# Designing a minibinder against a subtilisin inhibitor-like protein

The target was a subtilisin inhibitor-like protein from asterids.

Target sequence: MAEKNKEKELSEESPMEPLNIIGFPGHATGKTSWAEVVGLTAEEAERKIKEEMAGVQIQIVPQDAFVTMDYQSNRVRIFVDSSGKVTKPPRIG

Starting binder sequence: QRRALVRRLKRGIINAARILEENPDNPDVYEYYLEQNDDMVEYIERMGFSAEEVEELIELLEREARRSRFRRLYRRYIRRLRRYRRRVRRQ

Co-folded model of the target and the binder:
Amino acid sequence: MAEKNKEKELSEESPMEPLNIIGFPGHATGKTSWAEVVGLTAEEAERKIKEEMAGVQIQIVPQDAFVTMDYQSNRVRIFVDSSGKVTKPPRIG
Amino acid sequence: QRRALVRRLKRGIINAARILEENPDNPDVYEYYLEQNDDMVEYIERMGFSAEEVEELIELLEREARRSRFRRLYRRYIRRLRRYRRRVRRQ
Repeated sequence: MAEKNKEKELSEESPMEPLNIIGFPGHATGKTSWAEVVGLTAEEAERKIKEEMAGVQIQIVPQDAFVTMDYQSNRVRIFVDSSGKVTKPPRIG
Repeated sequence: QRRALVRRLKRGIINAARILEENPDNPDVYEYYLEQNDDMVEYIERMGFSAEEVEELIELLEREARRSRFRRLYRRYIRRLRRYRRRVRRQ
């Protein structure tokens, strides 16, 4: 396979993201996304994320709102519908 | 006003380019922007951006793609914006 450009994967041998970081019950090390909170209230989702990521900055965002294109490794945006329910997996950034 | 929003999107593109270049070996940053770009296309469609407004974004993205090691990310974004622009022009 010929590569001429950067692909979705990094072009260098970057650290592999483990498929199963630990596999233990509880929280996973290196977790960057919370698909399991989709459909929960913003408050429930915030609580779960804070349990797994101490010191995280939570930003509740209406699903239709414009957001900045910066990246913050300590921030998780929670996108919500008009009922206050999470509409897509929150993720670090 | 819509022009302010276009300017914010342009600033966002420039800022994302800088952050990607500052974190070239971090797959979490790459995946974040891949998802963000898709979200922004959906936003653009929902807000009804004109072909001219999208053209401005495409021109900037083409410029960033030419000097970036992340060309595939920009090509995906450009391709989706071009698809939207074609639909708008046919209306």

All structures and effects on binding were predicted by computer rather than measured.

## The binder's helices and the target's Met69–Tyr71 loop

Round 1 introduced p.Pro27Ser and p.Gln36Ile into the binder's second helix, and predicted affinity was much higher. Position 36 lay against target Met69 both before and after, but isoleucine offered a wholly nonpolar surface, plausibly a better partner for methionine than the amide of glutamine. Position 27 made no consistent contact in either form. The binder also moved, bringing its Tyr32 against target Asp70 and taking its Met40 off target Met69. Neither substitution could be credited alone, and both entered the working design.

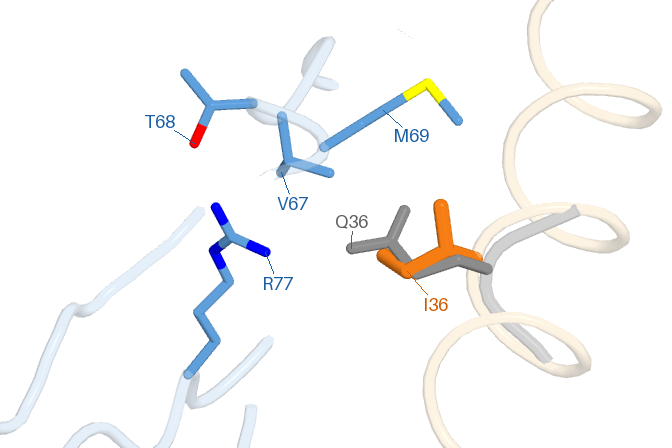
The p.Gln36Ile site, with the old side chain in gray, the new one in orange, and target Val67, Thr68, Met69 and Arg77 in blue. Dashes in these pictures mark polar contacts in a single prediction; the text follows the consensus of the predictions, so the two can differ.

In round 2, p.Tyr32Trp and p.Arg46Glu gave a much lower predicted affinity than the working design. Binder Tyr32 had hydrogen-bonded to target Arg77 and the backbone of target Asp70. Tryptophan still rested on target Asp70, Tyr71 and Gly93 but made neither bond, suggesting that the tyrosine hydroxyl mattered. Binder Arg46 had lain against target Asp64 and bonded to its backbone, whereas glutamate, which shares the aspartate's charge, scarcely reached it. The binder shifted, and its Tyr33 lost hold of target Met69. Neither substitution was kept.

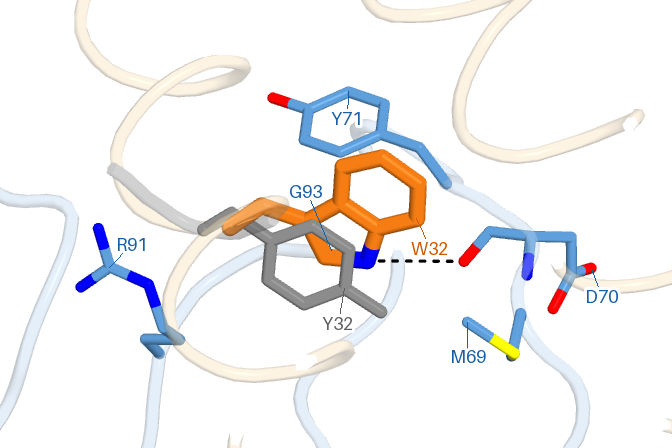
The p.Tyr32Trp site among target Asp70, Tyr71, Arg91 and Gly93, with the old binder superimposed on the new pose.

Round 3 paired p.Ala16Gln in the first helix with p.Tyr33Thr in the second. Predicted affinity was far lower. Binder Tyr33 had covered target Met69 and Tyr71 and hydrogen-bonded to the Met69 backbone, while the short threonine made no lasting contact. Binder Gln16 and Met40 both came against target Met69, but apparently could not replace the tyrosine. The working design was unchanged.

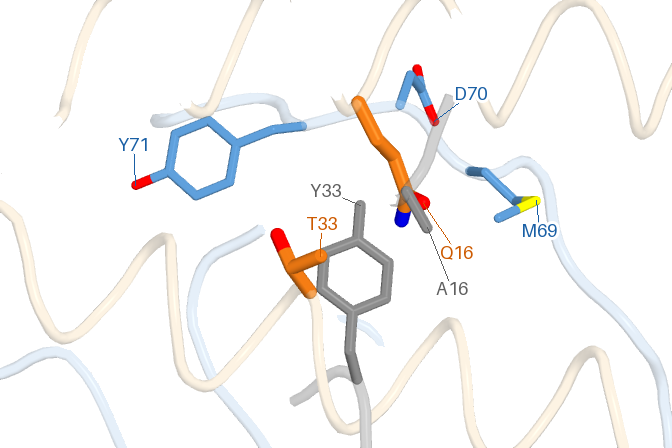
The p.Tyr33Thr and p.Ala16Gln sites beside target Met69, Asp70 and Tyr71.

With p.Val29Leu and p.Arg46Lys, both in the second helix, round 4 produced a much lower predicted affinity. Leucine met target Tyr71 as valine had. Lysine preserved the positive charge but only grazed target Asp64 and lost the backbone hydrogen bond, so charge alone seemed insufficient there. As the binder moved, its Ile19 left target Asp70 and its Glu35 lost a salt bridge to target Lys88. The pair was discarded.

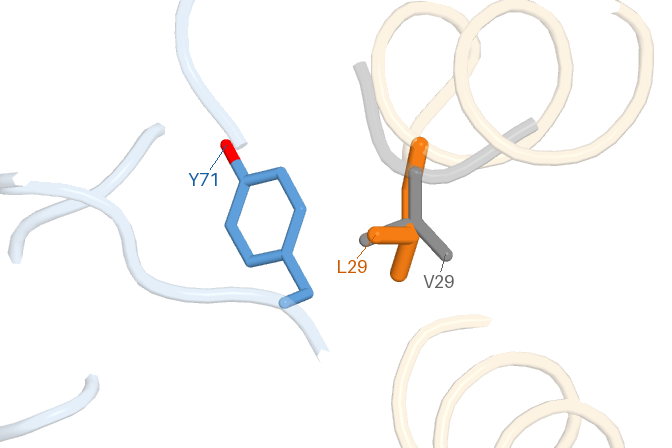
The p.Val29Leu site next to target Tyr71.

Round 5 tested p.Asn15Ile and p.Tyr33Met, for which predicted affinity was far lower. No reliable bound arrangement emerged, so the new contacts were unknown. In the working design, Asn15 of the first helix only brushed target Met69 and Asp70. Methionine at position 33 lacked both the ring and the hydroxyl of tyrosine, a likely cost in view of round 3, although the other substitution may have contributed. Both were dropped.

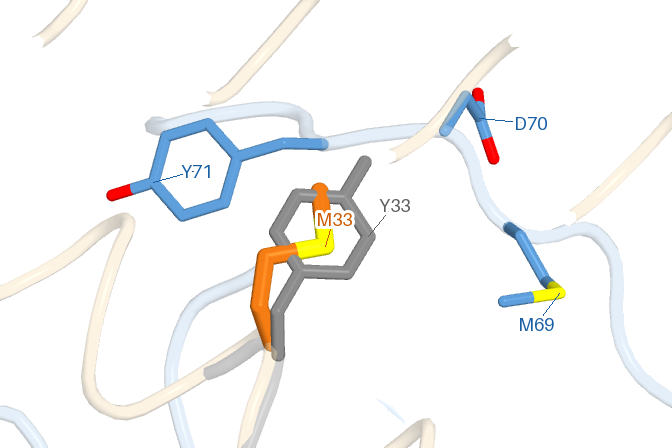
The p.Tyr33Met variant overlaid on the earlier design's pose, near target Met69, Asp70 and Tyr71.

## Around target Phe66 and Lys88

Round 6 combined p.Ile13Leu with p.Tyr43Phe and left predicted affinity about the same. In the second helix, phenylalanine lay against target Phe66 just as tyrosine had, which suggested that position 43 relied on its ring more than its hydroxyl. In the first helix, Leu13 made fuller contact with target Met69 than isoleucine had, without evident benefit. The working design retained Ile13 and Tyr43.

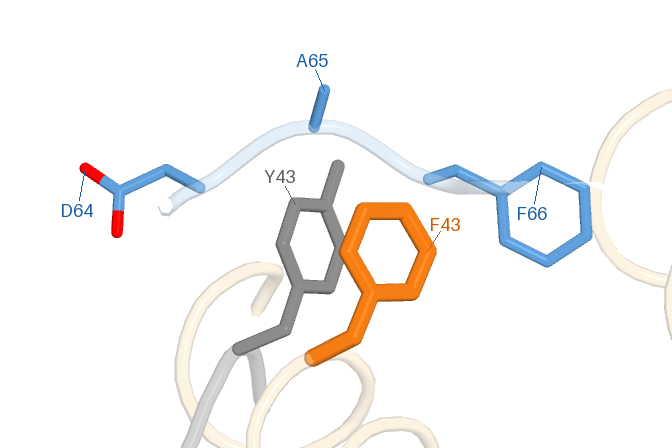
The p.Tyr43Phe site with target Asp64, Ala65 and Phe66.

After p.Ala16Gly and p.Asp39Glu in round 7, predicted affinity was lower. The longer acid at position 39 kept the salt bridge to target Lys88 and also leaned against it, but binder Glu35 lost its own bridge to that lysine. Glycine, like alanine, hardly met target Met69, although binder Met40 gained contact there. Competition between the acids or glycine's tendency to destabilize a helix could have explained the decline. Neither substitution was adopted.

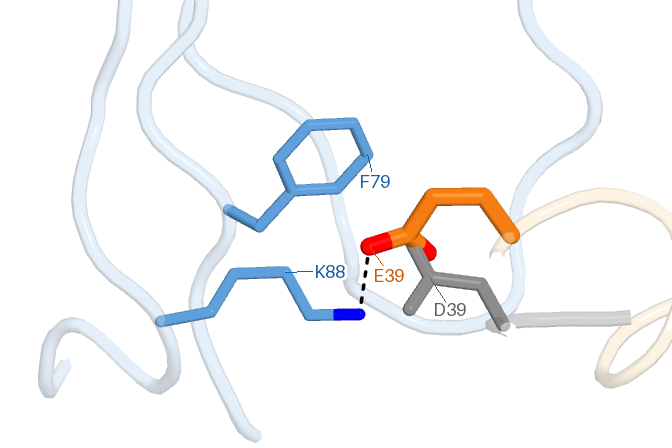
The p.Asp39Glu site beside target Phe79 and Lys88.

Round 8 placed p.Glu31Thr and p.Tyr43Trp in the second helix, and predicted affinity came out much lower. Position 31 only skimmed target Arg91 in either form. Tryptophan stayed on target Phe66 and added a hydrogen bond to the backbone of target Asp64, with which binder Arg46 gained a salt bridge. However, the binder shifted, losing the packing of its Tyr32 against target Asp70 and the bridge from its Glu35 to target Lys88. The larger ring may have gained local contacts at the expense of overall fit. The pair was set aside.

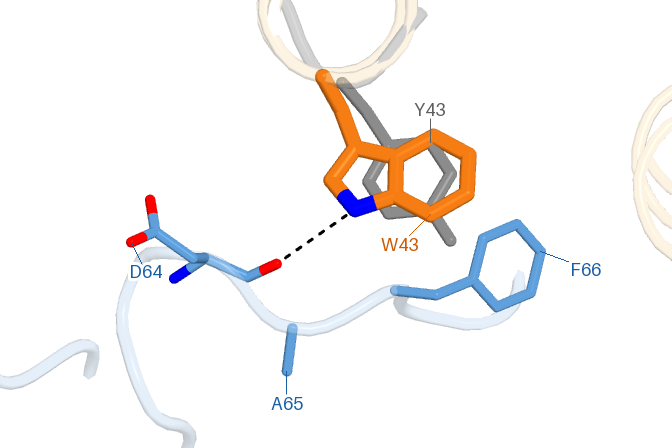
The p.Tyr43Trp site near target Asp64, Ala65 and Phe66, with the old binder superimposed on the new pose.

## Along the target loop from Asp64 to Tyr71

The substitutions of round 9, p.Asn15Tyr and p.Tyr32Asp, yielded a far lower predicted affinity. The binder could not be placed with confidence. Aspartate was probably too short to reproduce the hydrogen bonds of binder Tyr32, had no ring to lay against target Tyr71 and Gly93, and would have brought negative charge near target Asp70. Any effect of the bulkier residue at position 15 could not be separated, and neither change was retained.

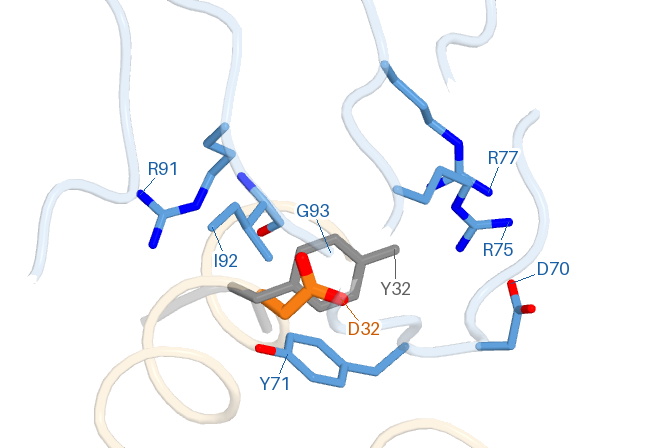
The p.Tyr32Asp variant overlaid on the earlier design's pose, among target Asp70, Tyr71, Arg77 and Gly93.

Round 10 brought in p.Arg8Lys and p.Val29Ala. Predicted affinity was much lower, and the geometry of the complex was uncertain. Binder Arg8, in the first helix, had rested on target Phe66, and binder Val29 on target Tyr71. Alanine would have offered that tyrosine less nonpolar surface, while lysine lacked arginine's flat guanidinium group. Since the larger leucine had also accompanied a decline, valine may have been a close fit, though position 29 was never changed alone. The working design stood.

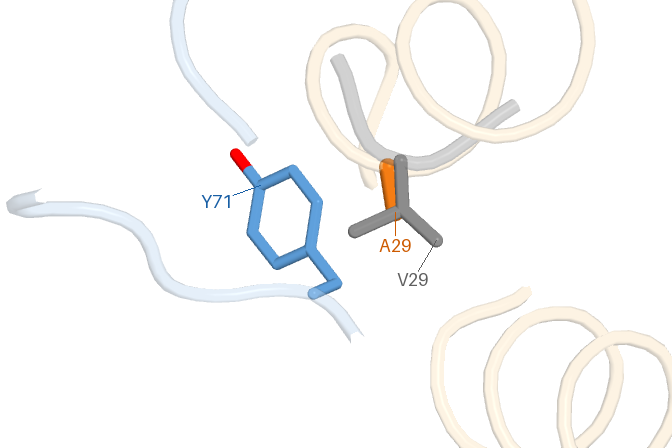
The p.Val29Ala variant placed on the earlier design's pose, beside target Tyr71.

In round 11, the first helix received p.Leu9Met and p.Ile13Lys, with a lower predicted affinity as the result. Methionine preserved leucine's contact with target Phe66, and lysine touched target Met69 more fully than isoleucine had. Binder Met40 gained contact with target Met69 and binder Arg46 a salt bridge to target Asp64, but binder Tyr32 no longer packed against target Asp70. These mixed changes gave no clear explanation, although a charge beside the nonpolar Met69 may have been costly. Both substitutions were left behind.

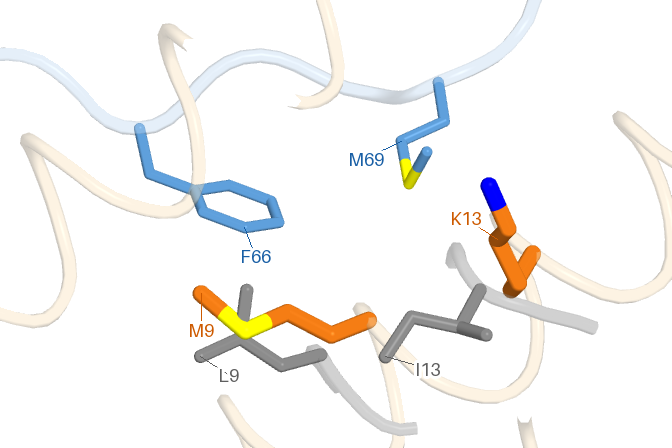
The p.Leu9Met and p.Ile13Lys sites with target Phe66 and Met69.

Round 12 joined p.Lys10Leu to p.Tyr32Asp, and predicted affinity was far lower. No dependable model of the complex was obtained. Binder Lys10, in the first helix, had made no persistent contact with the target, so the likelier cause was the loss of the Tyr32 ring and hydrogen bonds, as in round 9. The variant was discarded.

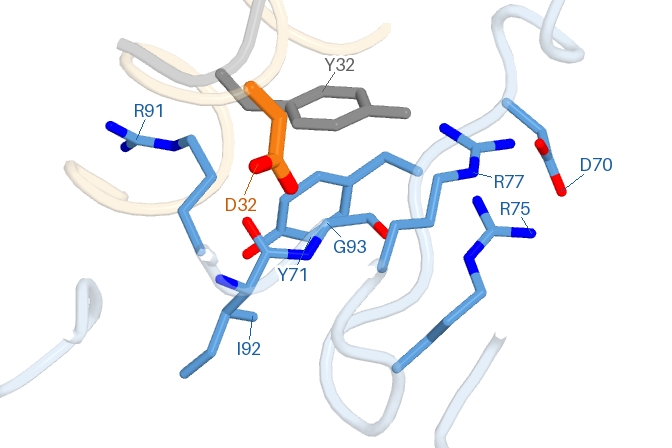
The p.Tyr32Asp variant placed on the earlier design's pose, with target Asp70, Tyr71, Arg75, Arg77 and Arg91.

For p.Asn15Leu and p.Arg46Ile in round 13, predicted affinity was much lower, and the binder's position was unresolved. An isoleucine side chain could not have supplied arginine's hydrogen bond to the backbone of target Asp64. Every larger, more hydrophobic replacement of binder Asn15 had also accompanied an uncertain complex, but each came with the loss of a hydrogen-bonding residue elsewhere, leaving the role of Asn15 open. Neither substitution was carried forward.

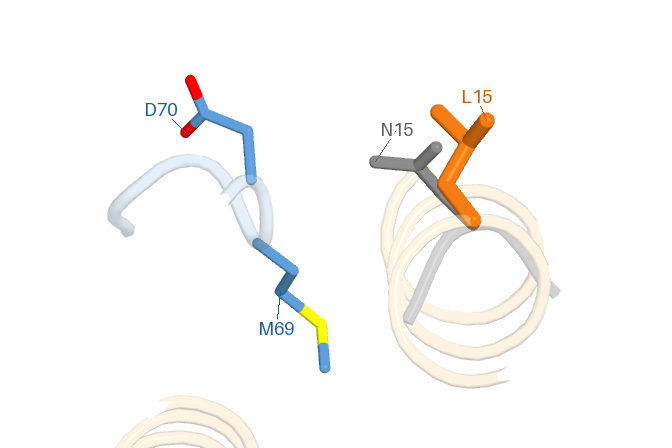
The p.Asn15Leu variant overlaid on the earlier design's pose, near target Met69 and Asp70.

## The binder's periphery and the middle of its second helix

Round 14 altered the binder's amino terminus with p.Gln1Ser and p.Arg2Gln. Predicted affinity was higher. Neither position engaged the target consistently before or after, so the contacts did not explain the gain. Both substitutions joined the working design.

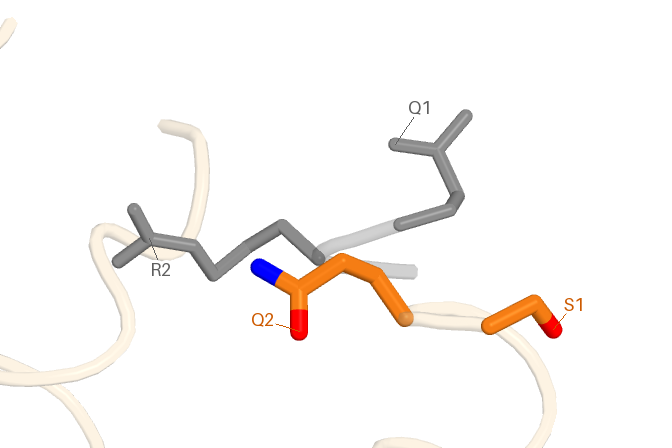
The p.Gln1Ser and p.Arg2Gln sites, with no target residue near enough to be drawn.

Round 15 applied p.Tyr32Leu and p.Glu35Arg to that design, giving a much lower predicted affinity and no trustworthy bound structure. Leucine was hydrophobic but lacked the tyrosine's aromatic ring and hydroxyl. Binder Glu35 had formed salt bridges with target Lys88 and Arg91, and arginine would have faced them with a like charge. Either change could have accounted for the result, and both were dropped.

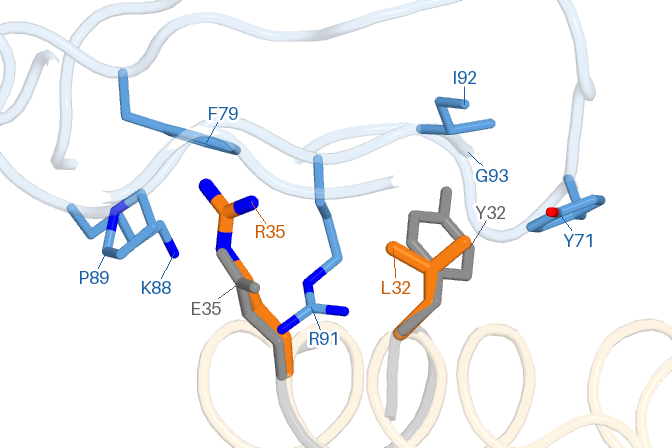
The p.Tyr32Leu and p.Glu35Arg variant overlaid on the earlier design's pose, near target Tyr71, Lys88, Arg91 and Gly93.

In round 16, p.Asn37Phe in the second helix and p.Glu53Asp in the third led to a higher predicted affinity. Asparagine had scarcely reached target Met69, whereas phenylalanine settled against it, and aromatic rings generally pair well with methionine. Position 53 had no stable target contact in either form. Binder Phe37 was therefore the more plausible contributor, although it was not tested alone. Both substitutions were kept.

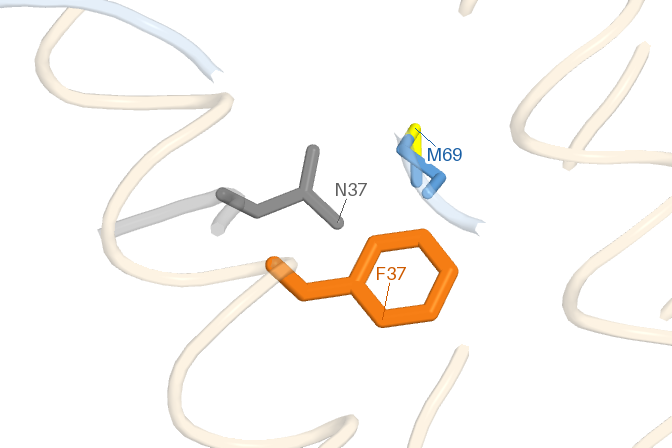
The p.Asn37Phe site beside target Met69.

## The interface as a whole

The working design after round 16 was the best overall, with a much higher predicted affinity than the starting binder. It carried p.Gln1Ser, p.Arg2Gln, p.Pro27Ser, p.Gln36Ile, p.Asn37Phe and p.Glu53Asp.

Final binder sequence: SQRALVRRLKRGIINAARILEENPDNSDVYEYYLEIFDDMVEYIERMGFSAEDVEELIELLEREARRSRFRRLYRRYIRRLRRYRRRVRRQ

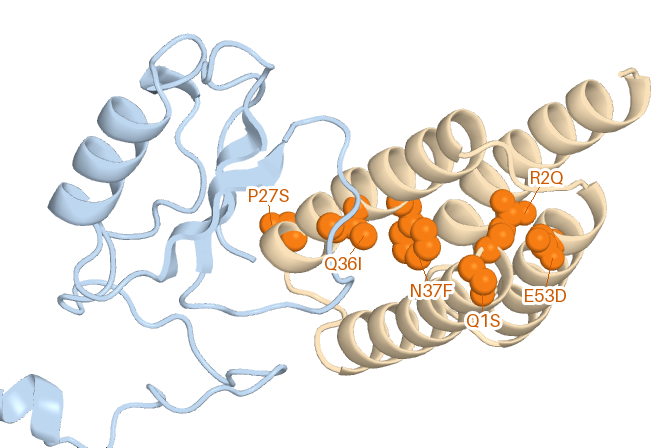
The whole final complex, with the target in pale blue, the binder in pale orange, and side chains that differ from the start as orange spheres.

Because substitutions came in pairs, the preferences of single positions remained inferences. The predictions favored an interface carried by the binder's second helix, with tyrosines at positions 32 and 33. Both combined ring packing with hydrogen bonds: Tyr32 to target Arg77 and the backbone of target Asp70, and Tyr33 to the backbone of target Met69. Nonpolar side chains were favored around them, with binder Ile36 and Phe37 on target Met69, and binder Val29 and Ile19 on target Tyr71. Target Phe66 was met by binder Leu9 and by either tyrosine or phenylalanine at position 43.

Among charged residues, the predictions favored binder Glu35 opposite target Lys88 and Arg91, binder Asp39 opposite the same lysine, and binder Arg46 reaching the backbone of target Asp64. They argued against replacing either central tyrosine or Arg46, reversing the charge at position 35, resizing Val29, or enlarging position 43 to tryptophan. Lysine at position 13, bulky hydrophobic residues at 15, and glycine or glutamine at 16 also appeared only in designs with lower predicted affinity. An added contact was favored only when the existing ones around the two tyrosines survived.